# Nanobody substitutions against a Streptomyces carrier domain-containing protein

The target is a carrier domain-containing protein from Streptomyces, possibly a single domain of it.

Target sequence: MTAHSHTVSEIVVRHWLAERIGILLDRAGHEIQPDVLMAEYGLDSLQAVALAGEAEDRWGLPVDPDVAWQYPTVALLAAHLAARIADGD

Starting nanobody, numbered sequentially rather than by an antibody scheme: QVQLVESGGGVVQPGRSLRLSCAASGFTESTINIGWYRQAPGKQRELVASIVSYDGIKNYADSVKGRFTISRDNSKNTMYLQMNSLKPEDTAVYYCATTERPRGTFTVYIHWGQGTQVTVSS

Every structure and change in binding described here is a computed prediction, not a measurement.

## N59A

Problem. The binder's Asn59, in CDR2, rests against target Tyr71 and Leu76. What happens when it is shortened to alanine?

Solution. The substitution is predicted to be neutral, so the starting design remains the parent, the best design so far. Ala59 keeps the Leu76 contact and loses Tyr71, suggesting that the amide adds little overall.

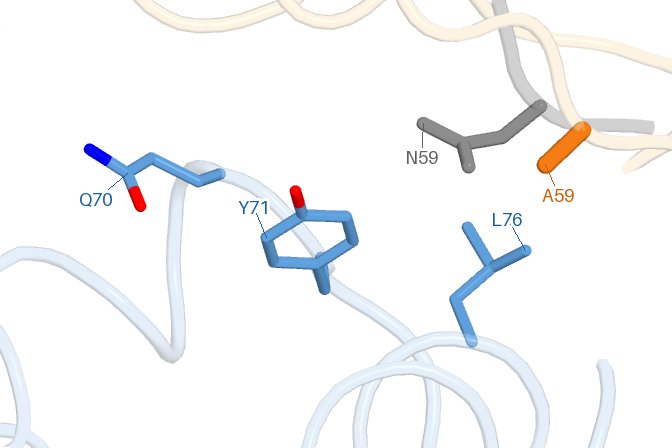
N59A beside target Gln70, Tyr71 and Leu76, with the old side chain gray, the new one orange and target residues blue. The close-ups each come from a single predicted structure, whose polar contacts are dashed; the text follows the consensus of the predictions, so the two can differ.

## V52G

Problem. Val52 in the binder's CDR2 lies against target Gln70 and Tyr71. What follows from removing its side chain?

Solution. This candidate is expected to be a weaker binder and is set aside. It cannot be placed reliably on the target. Glycine probably gives up useful packing and may also loosen the loop.

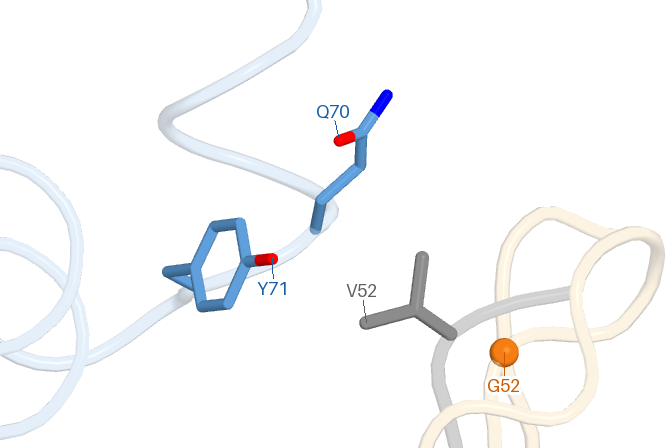
V52G with target Gln70 and Tyr71.

## E29S+Y54R

Problem. Neither Glu29 in the binder's CDR1 nor Tyr54 in its CDR2 touches the target consistently. Do serine and arginine here make a difference?

Solution. The pair is predicted to be beneficial, and the candidate becomes the parent. Arg54 forms a salt bridge with target Asp64, while Ser29 still has no steady partner. The charge pairing is a plausible cause, although neither substitution is tested alone.

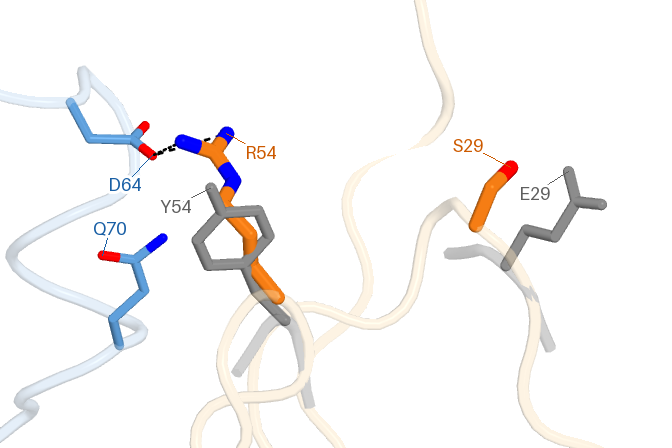
E29S+Y54R with target Asp64 and Gln70.

## I32S+V108R

Problem. The binder's Ile32, in CDR1, contacts target Asp66, Trp69 and Gln70. Its Val108, in CDR3, also meets Trp69 and makes a backbone hydrogen bond to target Ser45. How do polar replacements fare?

Solution. Together they are predicted to be strongly deleterious, and the parent stays. No dependable bound structure emerges. Serine offers less nonpolar surface and arginine adds bulk and charge, so either could spoil the packing around Trp69.

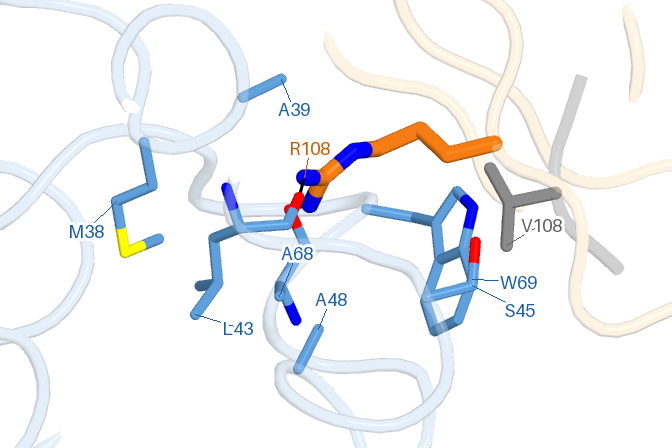
V108R among target Met38, Ala39, Leu43, Ser45, Ala48, Ala68 and Trp69.

## N33I+N59T

Problem. Asn33 in the binder's CDR1 hydrogen-bonds to the backbone of target Gln70, while binder Asn59 meets target Tyr71 and Leu76. What do two beta-branched residues do here?

Solution. A much weaker binder is expected, and neither substitution is kept. Its position on the target is uncertain. Isoleucine cannot make the side-chain hydrogen bond of Asn33, a likely cost, though Thr59 may contribute too.

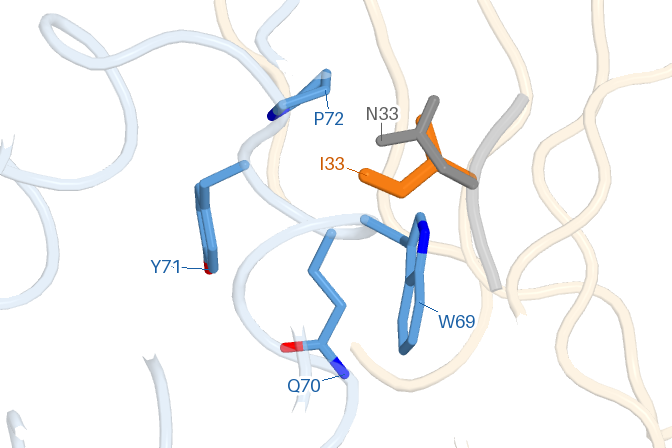
N33I, overlaid on the parent's pose, with target Trp69, Gln70, Tyr71 and Pro72.

## T107K

Problem. Thr107 in the binder's CDR3 only grazes target Ser45. Does a long, positively charged lysine change anything?

Solution. The predicted effect is neutral, leaving the parent in place. Lys107 has the same marginal contact, and its charge apparently finds no partner.

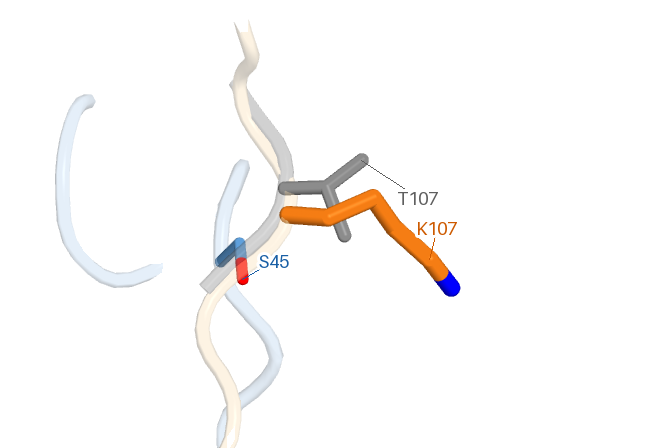
T107K beside target Ser45.

## T107R

Problem. The binder's Thr107, at the edge of target Ser45, now becomes arginine. What does a guanidinium group do there?

Solution. This too is predicted to be neutral and is not retained. Arg107 merely brushes Ser45, suggesting that positive charge alone gains little, even against an acidic target.

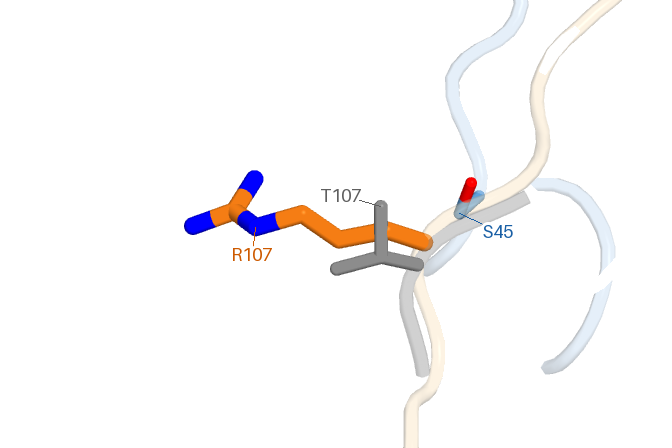
T107R beside target Ser45.

## I57L+R101F

Problem. The binder's Ile57, in CDR2, lightly touches target Tyr71, and its Arg101, in CDR3, forms a salt bridge with target Asp66. How do leucine and phenylalanine compare?

Solution. The combination is predicted to be deleterious and is dropped. Leu57 remains peripheral, while Phe101 lies against target Asp66 and Trp69. Binder Arg54 picks up a bridge to Asp66, but binder Asn59 loses target Tyr71 and binder Val108 loses its hydrogen bond to target Ser45. The new contacts seemingly fail to repay the losses, though the two substitutions cannot be separated.

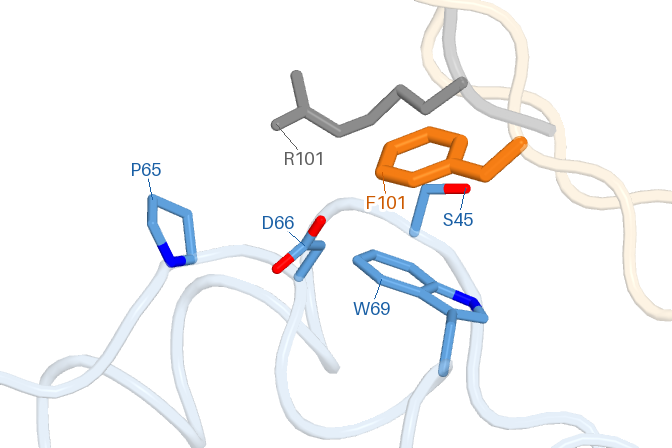
R101F with target Ser45, Pro65, Asp66 and Trp69.

## I32M

Problem. The binder's Ile32 sits against target Asp66, Trp69 and Gln70. What is the effect of an unbranched, flexible methionine?

Solution. Binding is expected to be about the same, so the parent is unchanged. Met32 keeps those partners and appears to be an adequate nonpolar replacement. Elsewhere, binder Arg45 pairs with target Glu40, binder Leu47 packs against target Asp35, and binder Thr99 hydrogen-bonds to the Trp69 backbone, while binder Asn59 loses target Tyr71. New contacts need not mean a net gain.

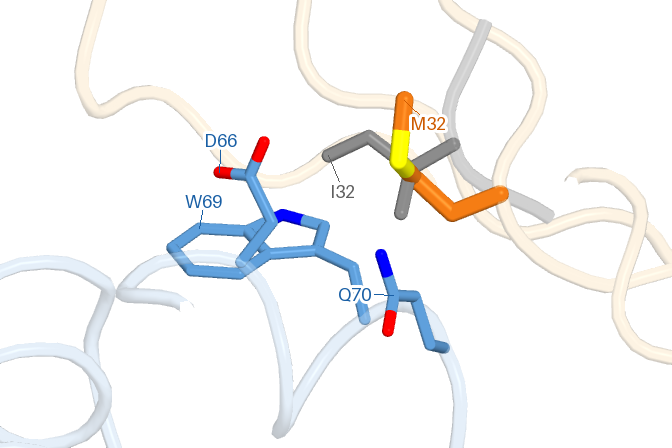
I32M with target Asp66, Trp69 and Gln70.

## T31I+T107P

Problem. Thr31 in the binder's CDR1 has no consistent target contact, and its Thr107 skims target Ser45. What comes of isoleucine and proline at these sites?

Solution. The candidate is expected to be a much stronger binder and becomes the parent. Ile31 has no steady partner and Pro107 still only skims Ser45, so their own contacts do not explain the gain. Binder Arg45 gains a salt bridge to target Glu40, and binder Phe106 trades its backbone hydrogen bond to Ser45 for packing. Proline may stiffen CDR3 in a suitable shape, but Ile31 could matter as well.

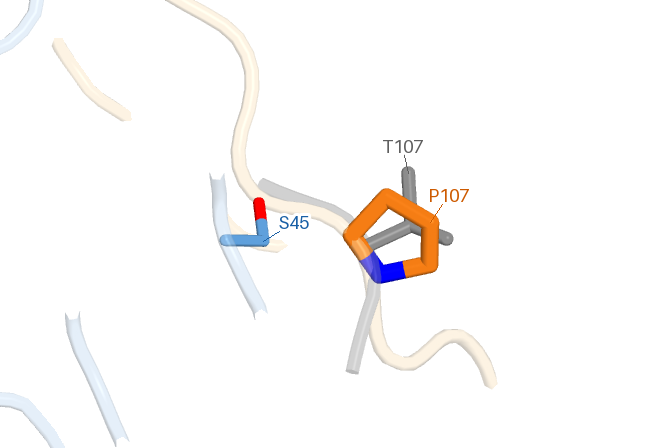
T107P beside target Ser45.

## I57L+N59P

Problem. In the binder's CDR2, Ile57 grazes target Tyr71, and Asn59 contacts target Tyr71 and Leu76. How does this segment respond to leucine and proline?

Solution. The pair is predicted to be strongly deleterious and is discarded. Local contacts persist, although the bridge from binder Arg45 to target Glu40 disappears. Proline lacks a backbone NH and might disturb the strand around position 59, but a cost from Leu57 cannot be excluded.

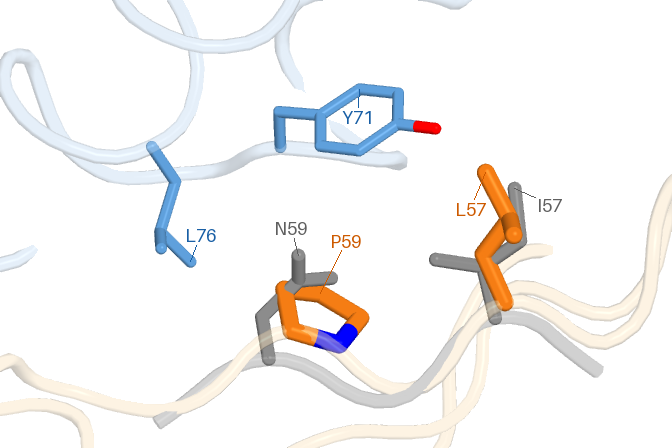
I57L+N59P with target Tyr71 and Leu76.

## I32F

Problem. In the current parent, Ile32 contacts target Trp69 and Gln70. How does an aromatic ring fare in its place?

Solution. A much weaker binder is expected, so isoleucine stays. Phe32 keeps both partners and reaches target Asp66. Binder Asn33, Gln44 and Leu47 gain packing with target Pro72, Tyr41 and Asp35, respectively, but binder Thr99 loses Trp69 and binder Asn59 loses target Tyr71. Since methionine is tolerated, the rigid, bulky ring probably forces an unfavorable shift.

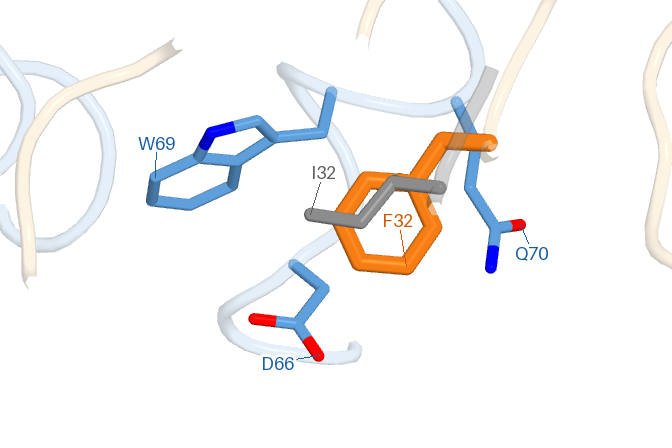
I32F with target Asp66, Trp69 and Gln70.

## N59G

Problem. The binder's Asn59 lies against target Tyr71 and Leu76. What happens with no side chain at all?

Solution. The substitution is predicted to be beneficial and is carried forward. Gly59 hardly reaches Leu76, but Asp62 in the binder's framework gains a salt bridge with target Arg14. As alanine is neutral in an earlier parent, glycine's backbone freedom or minimal size may be what lets this segment settle.

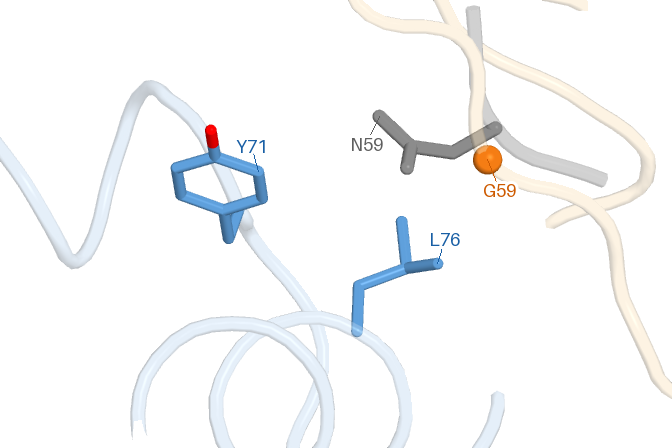
N59G with target Tyr71 and Leu76.

## D55I

Problem. Asp55 in the binder's CDR2 makes only glancing contact with target Tyr71. What does a hydrophobic isoleucine do near that ring?

Solution. It is predicted to be strongly deleterious, and the parent stands. The candidate has no reliable bound arrangement, which the small original contact does not explain. Aspartate often stabilizes turns that suit isoleucine poorly, so loop shape may be responsible.

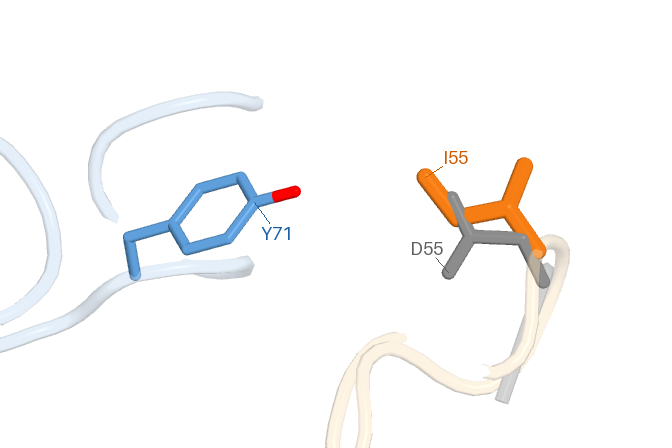
D55I beside target Tyr71.

## I57V

Problem. The binder's Ile57 just reaches target Tyr71. Does trimming it by one carbon matter?

Solution. The change is predicted to be neutral and is not adopted. Val57 keeps the faint contact, so the extra carbon probably contributes little.

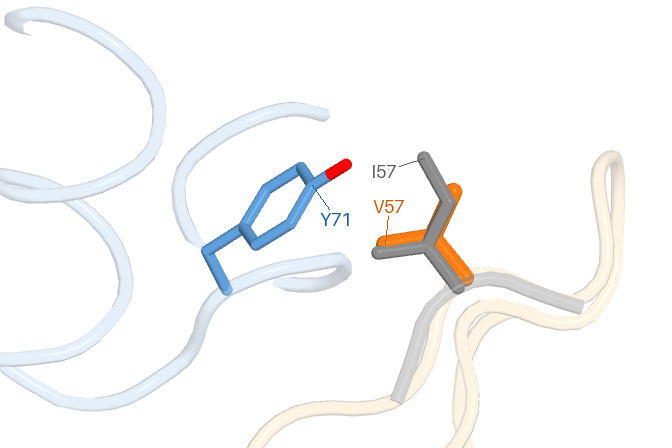
I57V beside target Tyr71.

## T99I

Problem. Thr99 in the binder's CDR3 rests on target Trp69. What results from isoleucine, also beta-branched but larger and nonpolar?

Solution. This candidate is expected to be a stronger binder and takes over as parent. Ile99 covers both Trp69 and target Pro72, and Gln44 in the binder's framework gains a hydrogen bond to target Tyr41. Fuller hydrophobic packing on the tryptophan and proline rings is the likely reason.

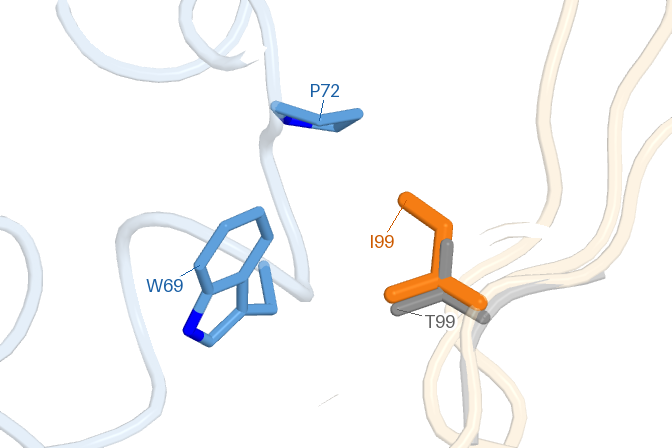
T99I with target Trp69 and Pro72.

## V52I+G59N

Problem. The binder's Val52 contacts target Gln70 and Tyr71, while its Gly59 scarcely meets target Leu76. What follows from enlarging the first and restoring asparagine at the second?

Solution. The pair is predicted to be neutral, and the parent is retained. Ile52 keeps valine's partners, and Asn59 regains Tyr71 and Leu76. Binder Asn33 gains a hydrogen bond to the backbone of target Trp69 but loses target Pro72. Ile52 might offset the loss of glycine, though it is not tested alone.

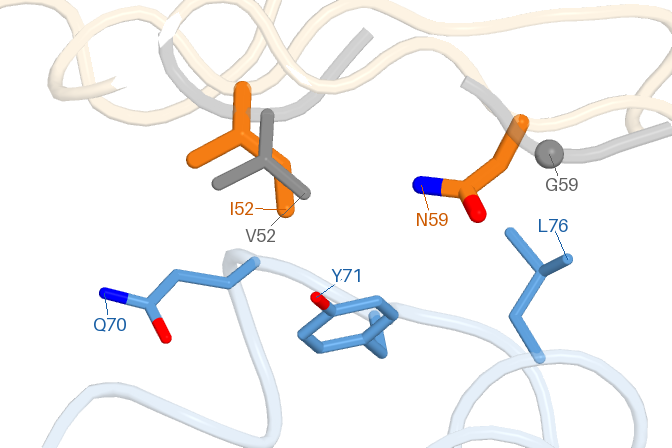
V52I+G59N with target Gln70, Tyr71 and Leu76.

## E29S+T31I+Y54R+N59G+T99I+T107P

The best design overall carries these substitutions. Its interface is modelled with confidence, and it is expected to be a much stronger binder than the starting nanobody.

Its sequence: QVQLVESGGGVVQPGRSLRLSCAASGFTSSIINIGWYRQAPGKQRELVASIVSRDGIKGYADSVKGRFTISRDNSKNTMYLQMNSLKPEDTAVYYCATIERPRGTFPVYIHWGQGTQVTVSS

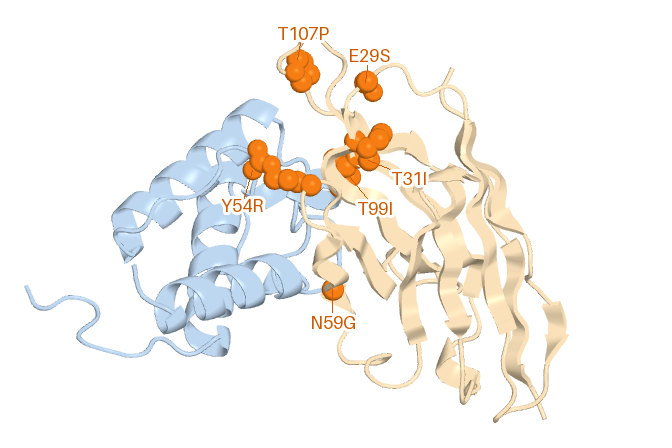
The whole final complex, with the target pale blue, the binder pale orange and side chains that differ from the start as orange spheres.

The predictions favor aliphatic side chains around the target's Trp69 to Pro72 stretch: isoleucine or methionine at binder position 32, valine or possibly isoleucine at 52, isoleucine at 99 and valine at 108. Binder Asn33 adds a hydrogen bond to the target backbone there, and binder Phe106 covers target Ser45, Leu46 and Val49. The framework takes part too, with Tyr37, Gln44, Leu47 and Trp112 along target Asp35 to Leu37, although these binder positions are not varied.

Favored charges have specific partners: binder Arg54, Arg101 and Asp62 pair with target Asp64, Asp66 and Arg14, respectively. Backbone shape also seems to count, with the predictions preferring binder Gly59, Asp55 left intact, and Pro107 together with Ile31.

In the binder, they argue against phenylalanine at 32, glycine at 52 and isoleucine at 55. On the evidence of paired substitutions only, they also discourage polar residues at 32 and 108, replacing Asn33 or Arg101, and proline at 59.